An antibody Fv against a Chitinophaga lipocalin-like protein

The binder covered a patch of strands and adjoining loops on a lipocalin-like domain-containing protein from Chitinophaga, a surface that mixed hydrophobic side chains with acids, asparagines and a lysine. Every structure and binding outcome here was predicted, and none was measured.

Target sequence: MKQLVVRTFVTCILLAVTKFSYGFNSADTAFKRLITKEWKLSSYEEKGKKFPPAPQHKEDKMIFYQNNEVKSTDGGKVEYGIWKYDADKKTLTVIDNDSLEETVLKVVKLDEAGCILEYQDPQGGILKMYMLPGKVSSLENK

Starting Fv: VH: QVQLVQSGAEVKKPGSSVKVSCKASGGTSTDGRDSWVRQAPGQGLEWMGGIDPSDGTTNYAQKFQGRVTITADESTSTAYMELSSLRSEDTAVYYCARRDTKSVFGFFWGQGTLVTVSS VL: DIQMTQSPSSLSASVGDRVTITCRASQSYSKYVNWYQQKPGKAPKLLIYASDLLHSGVPSRFSGSGSGTDFTLTISSLQPEDFATYYCQQDKGGKWTFGQGTKVEIK

Predicted complex (target, then binder):
């Protein structure tokens, strides 16, 4: 598995009846507070086996901002997008600014110590990405 | 902060061409797509086409395919839209717009250029 | 080709009213819509990006929602400065499609 989640296109599934509630709730606030930091890729898991990042991906990271922007480093290439969270579905959606492609990730775990995101590969595989908080730095501003 | 400044109003005869310029200042033009939108008097917004200045890739609305040419000059941070075979129904305000790929805050519009086509 | 149909074409409302504008896409190629405000003689201004994200500096009385082919812009408490024409728009691979616009008039 060599492809990163932000480069994979997933066909959007539209529900016939959806709840149009965008009312603010404490789950959205808690998620936003926790996710808005730098997350460094530590390992990924496929078919129950964990793998370290390939050498070219050792410096991969994502930085989520409070204004719903996200900056991603993928194999040394910097990409920019926006993020959205659906608390009912526990999904984090990333939309690439350039391609406008959507990547939907299941949030398996998010706390102060770590972030685990799950991507459903279009070919049927499930990829988990294990991320750790990056070093705190003075570069938190945009 | 990026500002988009367009060339001045023009009066054209039917059958001629017009070329409108859009110059960016206060930022870089290489990180975003330039789009052109027009608005006829009392009408809505109509997308004409766009260009990615990093690789020169263009796309055009079907309605304008064959009549519109969009180009960019990275050295001057200027985009151009040329519309040929002008007709009276091409009378409109022509806008350039730029979306920076690095930030959703980097979405800017020019002031508009009135092009009047009359005999 | 994607077509965007807004409803209503125009409306008249009082200060303080809740205003709702809808936008329907002819196809579900993109699940996101942008909303623009345009005042007479001015270029359009982005209000909402990706259906529900407020652009910088946009008052919180503006909100967006929607999925599939049906999208909504809501102004929770209409202000005098909100009289304008509003447009929905989709961006698919750099190709833009605008709705026909909704003119909001203040009594």
């Amino acid at each position: 598995m060599k492809q990163l989640v932000v480069r994979t296109f997933v066909t959007c599934i539209l529900l016939a009846v959806t709840k149009f509630s965008y009312g603010f709730n404490s789950a959205d606030t808690a998620f936003k507070r926790l996710i808005t930091k730098e997350w460094k890729l530590s390992s990924y898991e496929e078919k129950g086996k964990k793998f370290p990042p390939a050498p070219q991906h050792k410096e991969d990271k994502m930085i989520f901002y409070q204004n719903n922007e996200v900056k991603s480093t993928d194999g040394g290439k910097v990409e920019y997008g926006i993020w959205k969270y659906d608390a009912d579905k526990k999904t984090l959606t990333v939309i690439d600014n350039d391609s406008l492609e959507e990547t939907v990730l299941k949030v398996v775990k998010l706390d102060e110590a770590g972030c685990i995101l799950e991507y459903q590969d279009p070919q049927g595989g499930i990829l988990k990405m294990y991320m750790l908080p990056g070093k705190v730095s003075s570069l938190e501003n945009k | 902060q990026v500002q988009l400044v367009q060339s001045g109003a023009e009066v054209k005869k039917p059958g001629s061409s017009v070329k409108v310029s859009c110059k960016a200042s206060g930022g870089t033009s290489t990180d975003g797509r330039d789009s052109w939108v027009r608005q006829a008097p009392g009408q809505g917004l109509e997308w004409m086409g766009g260009i990615d200045p990093s690789d020169g890739t263009t796309n055009y609305a079907q309605k304008f395919q064959g009549r519109v040419t969009i180009t960019a000059d990275e050295s001057t941070s200027t985009a151009y839209m040329e519309l040929s075979s002008l007709r009276s129904e091409d009378t409109a305000v022509y806008y350039c717009a730029r979306r920076d790929t690095k930030s959703v805050f980097g979405f800017f519009w020019g002031q508009g250029t009135l092009v009047t086509v009359s005999s | 080709d994607i077509q965007m149909t807004q409803s209503p074409s125009s409306l008249s409302a009082s200060v303080g009213d809740r205003v709702t504008i809808t936008c329907r896409a002819s196809q579900s190629y993109s699940k996101y819509v942008n909303w623009y405000q345009q005042k007479p003689g001015k270029a359009p201004k982005l209000l909402i990006y990706a259906s529900d994200l407020l652009h910088s500096g946009v008052p919180s009385r503006f909100s967006g929602s929607g999925s599939g082919t049906d999208f909504t812009l809501t102004i929770s408490s209409l202000q005098p400065e909100d009289f304008a024409t509003y447009y929905c728009q989709q961006d698919k691979g750099g190709k833009w499609t605008f709705g026909q616009g909704t003119k909001v008039e203040i009594k």

Binder residues carry HC or LC, for heavy or light chain, and all others belong to the target. Numbering is sequential along each chain and follows no antibody scheme.

At the start, CDR-H3 lay against Glu69, Tyr80 and the loop around Asn97, while the LC covered Ile82, Lys84, Leu100 and Glu102. Each trial was made from, and compared with, the best design so far, called the reference.

The first trial, LC Y49E + LC A50E, ranked far lower than the start. LC Tyr49, in the framework, had rested on Ile82, and the backbone of LC Ala50 had hydrogen-bonded to Lys84. The variant could not be placed reliably on the target. Crowding acids beside hydrophobic Ile82 may have been costly, but neither change could be blamed alone.

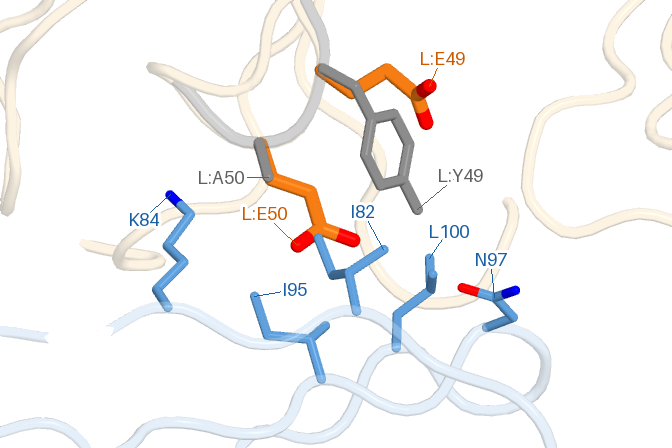
LC Y49E + LC A50E are laid onto the earlier pose near Ile82 and Lys84, with old side chains gray, new ones orange and target residues blue. Throughout, dashed lines are the polar contacts of just the one model drawn; only those that persist from model to model count as bonds in the text.

With HC F105L + LC S28T, predicted affinity stayed about level. HC Phe105 had lain against Asn67 and Glu69, which the smaller leucine only grazed. LC position 28 made no lasting target contact with either side chain. The pair was not kept.

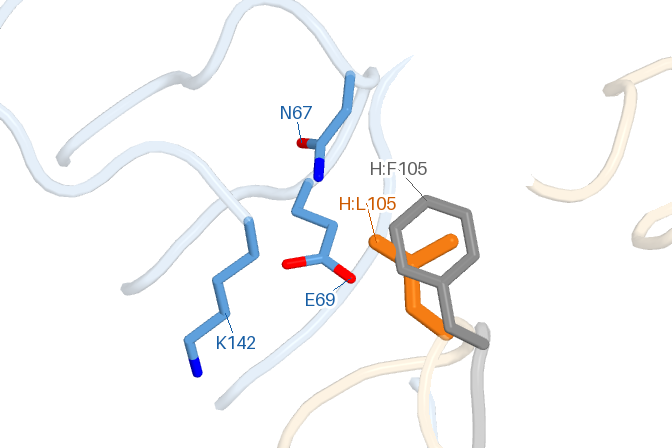
HC F105L is shown with Asn67, Glu69 and Lys142.

HC T101I ranked higher. The threonine had hydrogen-bonded to Asn97 through its backbone and leaned on Asp98. Isoleucine preserved both contacts and also packed against Asn97. A backbone bond needs no side-chain hydroxyl, so the larger branched residue probably added contact at little cost. This design became the reference.

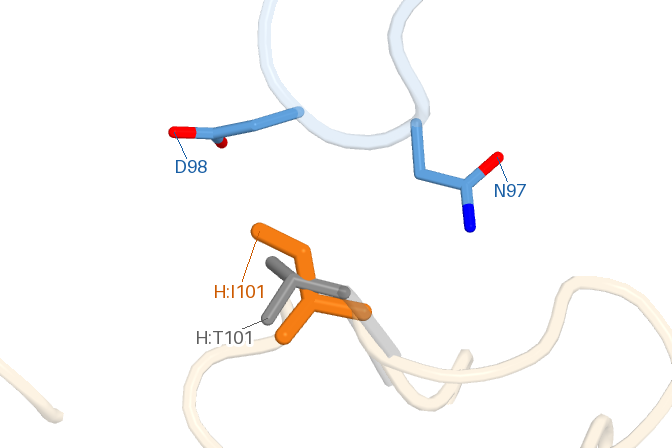
HC T101I appears beside Asn97 and Asp98.

LC K31S left the ranking essentially unchanged. In CDR-L1, the lysine's salt bridge to Glu102 gave way to a hydrogen bond from the serine's backbone. The binder shifted, and LC Tyr32 lost its contacts with Lys84 and Glu102. The salt bridge seemed dispensable, but the reference stood.

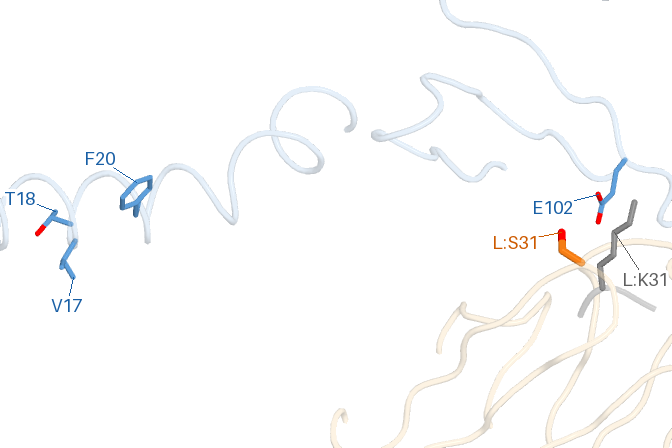
LC K31S is drawn with Val17, Thr18, Phe20 and Glu102.

Predicted affinity fell sharply with LC D52G. This CDR-L2 aspartate had formed a salt bridge with Lys84, whereas glycine merely brushed Phe24. The binder moved, and LC Tyr32 and LC Ala50 also let go of Lys84. The charge pair probably anchored this part of the interface, although glycine's flexibility may have added to the loss.

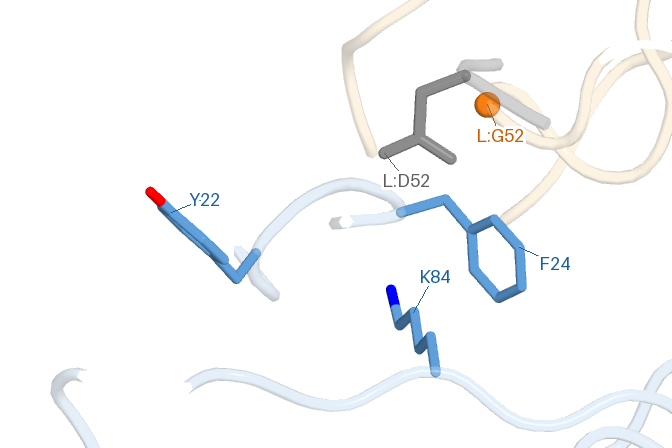
LC D52G is shown with Tyr22, Phe24 and Lys84.

The LC Y32K variant was predicted to bind much more weakly. The tyrosine had packed against Lys84 and Ile95 and hydrogen-bonded to Glu102. With lysine, no dependable binding arrangement emerged. Replacing a broad ring with a slender, charged chain may have cost packing while bringing like charge near Lys84.

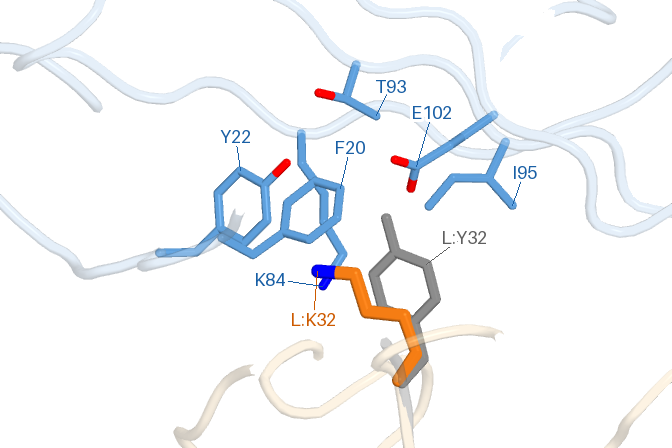
LC Y32K is laid onto the earlier pose, with target residues including Lys84, Ile95 and Glu102.

LC A50D ranked far lower. The alanine's backbone had bonded to Lys84, and the variant yielded no trustworthy complex. An acid near a lysine might look attractive, but a tightly placed carboxylate can lose its water without reaching a partner. That interpretation would also fit the earlier glutamate at this position.

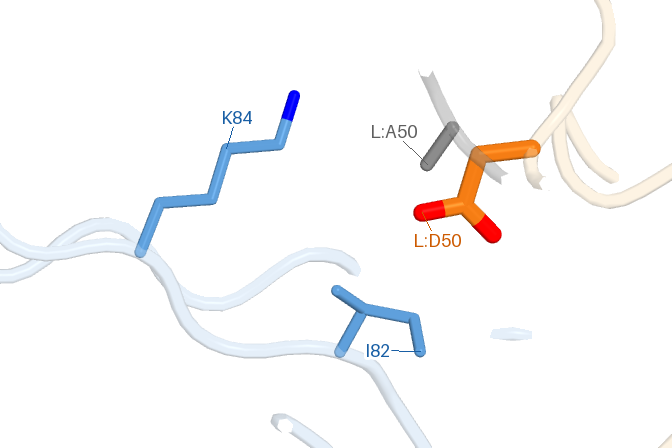
LC A50D appears with Ile82 and Lys84.

HC I101K ranked about level with the reference. Lysine retained the backbone bond to Asn97 but gave up isoleucine's packing on Asn97 and Asp98. Its charge may have compensated near acidic Asp98, though no salt bridge appeared, so packing alone did not explain this position. Isoleucine stayed.

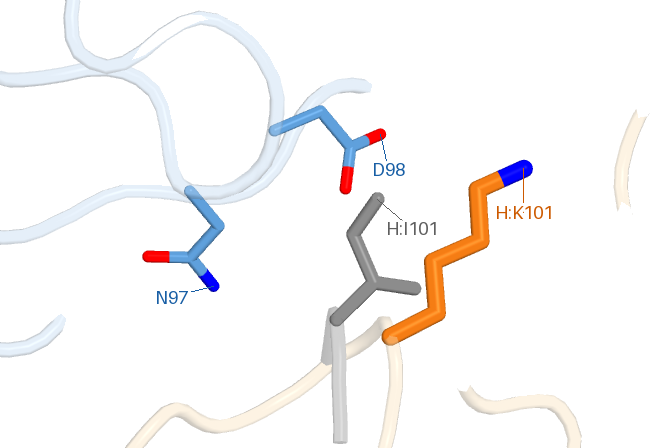
HC I101K is drawn beside Asn97 and Asp98.

With HC F105Y + LC K31S, predicted affinity rose. The tyrosine kept the ring's contacts with Asn67 and Glu69 and added a hydrogen bond to the backbone of Asn67. The serine replaced the salt bridge to Glu102 with a hydrogen bond. As the binder shifted, LC Tyr32 left Lys84 and Glu102 and met Leu100. Since LC K31S alone had been neutral on the same reference, the new tyrosine hydroxyl probably mattered, by itself or together with the serine. Both changes were carried forward.

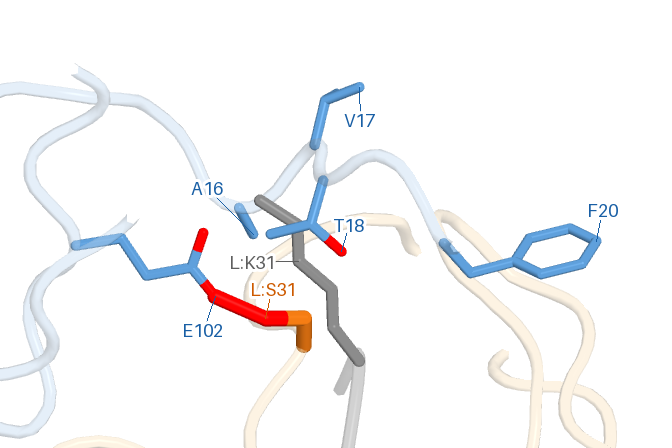
LC K31S is shown with Ala16, Val17, Thr18, Phe20 and Glu102.

The LC Y49L design was predicted to bind more tightly and became the reference. The tyrosine had touched Ile82, yet leucine made no persistent target contact. Elsewhere, HC Val104 settled against Glu69 and Ile82 and HC Arg99 against Leu100, while the LC lost some packing on Ile95 and Lys84. The benefit was probably indirect, with a smaller, uncharged framework residue letting CDR-H3 sit closer.

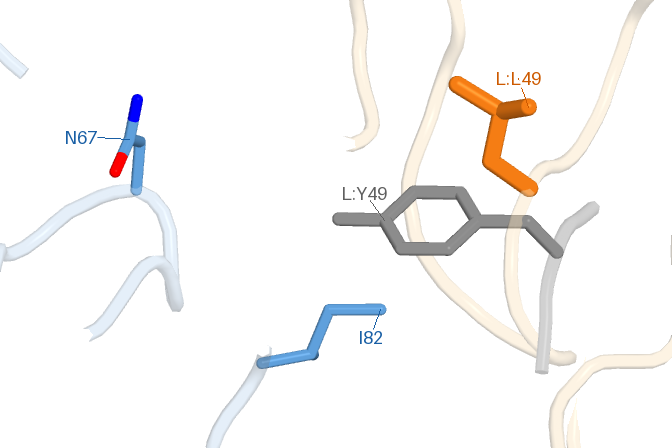
LC Y49L appears with Asn67 and Ile82.

LC G93P made little difference to predicted affinity. Glycine in CDR-L3 had scarcely reached Ser99, while proline lay against both Ser99 and Leu100. The extra contact brought no evident advantage, and glycine was retained.

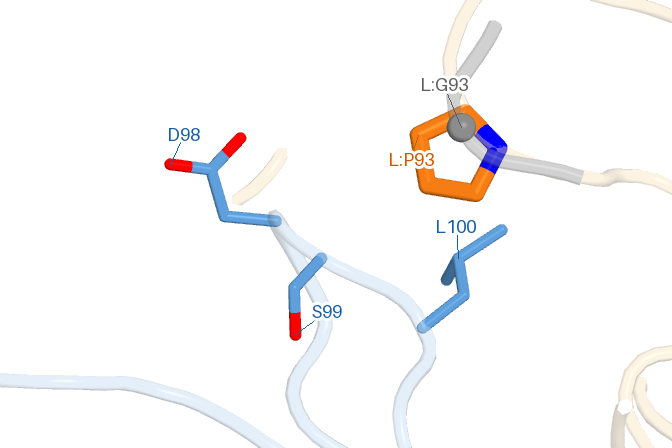
LC G93P is shown near Asp98, Ser99 and Leu100, with the old binder laid onto the new pose.

LC Y32R ranked about the same as the reference. The tyrosine by now rested on Ile82 and Leu100. Arginine kept those contacts, reached Ile95, and hydrogen-bonded to Asn97 and the backbones of Ile95 and Asp96, while LC Ser30 lost its bond to the Leu100 backbone. Arginine's flat end group may replace a ring better than lysine can, but lysine had been tried in a different pose, which clouded the comparison. Tyrosine stayed.

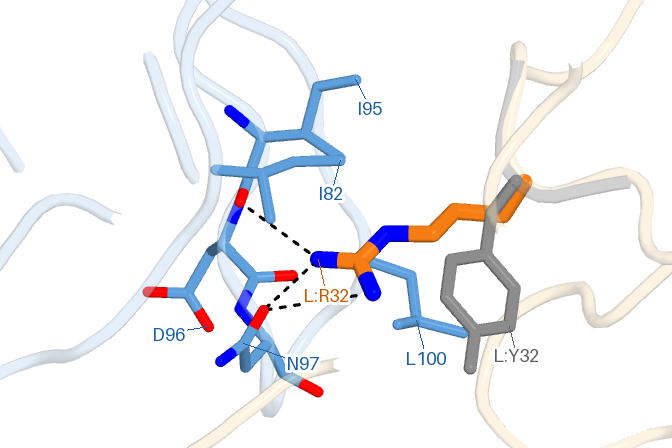
LC Y32R is shown with Ile82, Ile95, Asp96, Asn97 and Leu100, the old binder laid onto the new pose.

Predicted affinity held steady with HC K102R. Lysine and arginine both lay against Tyr80, suggesting that either long, positive side chain suited the aromatic ring. The change was not adopted.

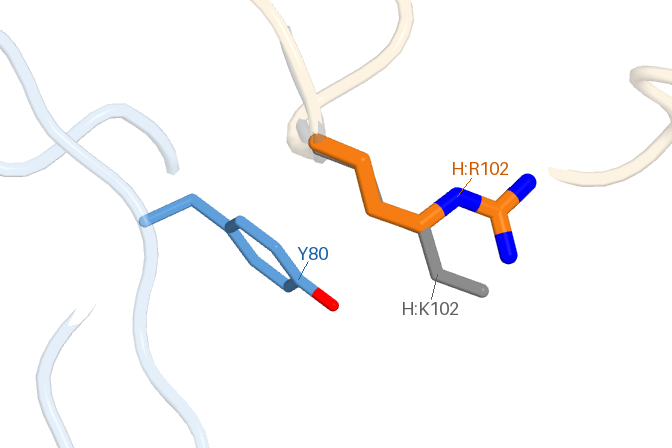
HC K102R is drawn beside Tyr80.

HC R33G + LC G93N ranked lower. Removing the CDR-H1 arginine erased a salt bridge with Asp98, and the asparagine lost the glycine's faint touch on Ser99. The salt bridge seemed the likelier cause, but neither change was tried alone.

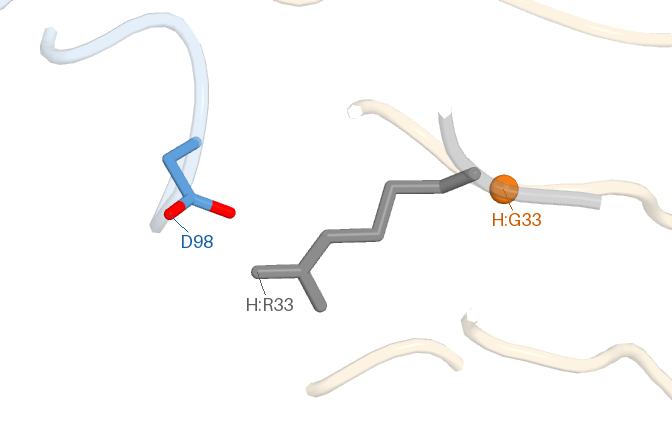
HC R33G appears with Asp98.

With LC D91F, the ranking hardly moved. Phenylalanine packed against Leu100, as the aspartate had. LC Tyr32 regained Ile95, but LC Ser30 lost its bond to the Leu100 backbone. That loss may have offset a better hydrophobic match, and the reference remained.

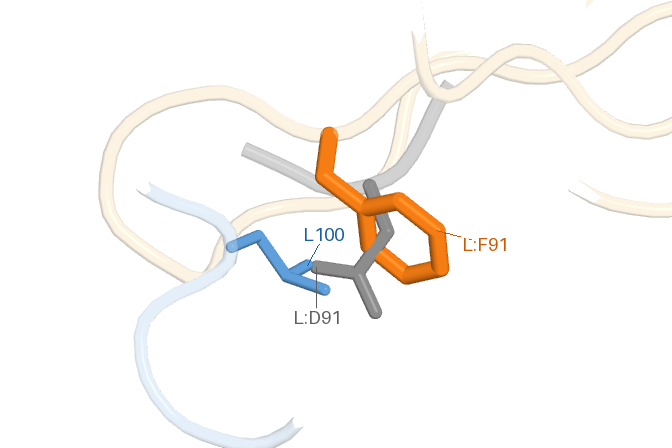
LC D91F is shown beside Leu100.

Predicted affinity fell with HC V104N + LC D91Y. Asparagine still touched Ile82 and gained a hydrogen bond to Asn97, but the valine's backbone bond and packing with Glu69 disappeared. LC Tyr91 stayed on Leu100, with side effects much like those of the neutral phenylalanine. That pointed toward the loss at Glu69, without isolating it.

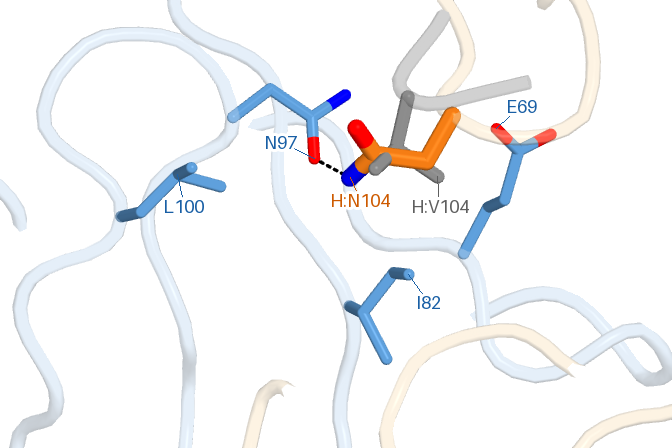
HC V104N is drawn with Glu69, Ile82, Asn97 and Leu100.

HC R99Y ranked far lower. Tyrosine kept the arginine's hydrogen bond to the Asn97 backbone but lost its packing on Leu100. The binder shifted, and LC Ser30 lost its contacts with Leu100 and Glu102. A rigid ring probably could not match arginine's flexible reach, and the positive charge may also have suited this acidic loop.

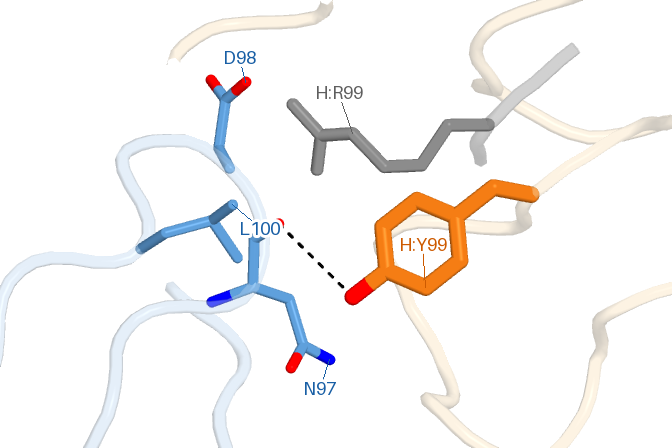
HC R99Y appears with Asn97, Asp98 and Leu100.

The best design overall carried HC T101I + HC F105Y + LC K31S + LC Y49L. It ranked far higher than the start, and its interface was predicted with confidence.

Final Fv: VH: QVQLVQSGAEVKKPGSSVKVSCKASGGTSTDGRDSWVRQAPGQGLEWMGGIDPSDGTTNYAQKFQGRVTITADESTSTAYMELSSLRSEDTAVYYCARRDIKSVYGFFWGQGTLVTVSS VL: DIQMTQSPSSLSASVGDRVTITCRASQSYSSYVNWYQQKPGKAPKLLILASDLLHSGVPSRFSGSGSGTDFTLTISSLQPEDFATYYCQQDKGGKWTFGQGTKVEIK

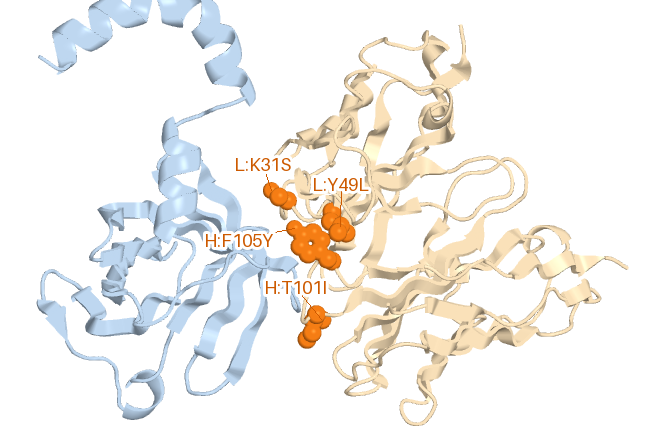
The whole final complex is shown with the target pale blue, the binder pale orange and the side chains that differ from the start as orange spheres.

What, then, did this target want from a binder? The predictions favored a CDR-H3 that combined close packing with backbone hydrogen bonds: long, flexible HC Arg99 at Asn97 and Leu100, HC Ile101 along Asn97 and Asp98, compact, hydrophobic HC Val104 at Glu69 and Ile82, and the hydroxyl-bearing ring of HC Tyr105 at Asn67. They also favored opposite charges, with LC Asp52 facing Lys84 and, less certainly, HC Arg33 facing Asp98. The LC did best with leucine at position 49, small alanine at 50, and tyrosine or arginine at 32 over Ile82 and Leu100, while serine at 31 sufficed for Glu102.

There was room for variation at HC position 102 and LC positions 91 and 93. The predictions argued against an acid at LC position 50, removal of the acid at LC 52, lysine at LC 32, tyrosine at HC 99, and probably asparagine at HC 104. Across this surface, added contacts alone did not guarantee higher predicted affinity, and a side chain's effect on its neighbors seemed to matter as well.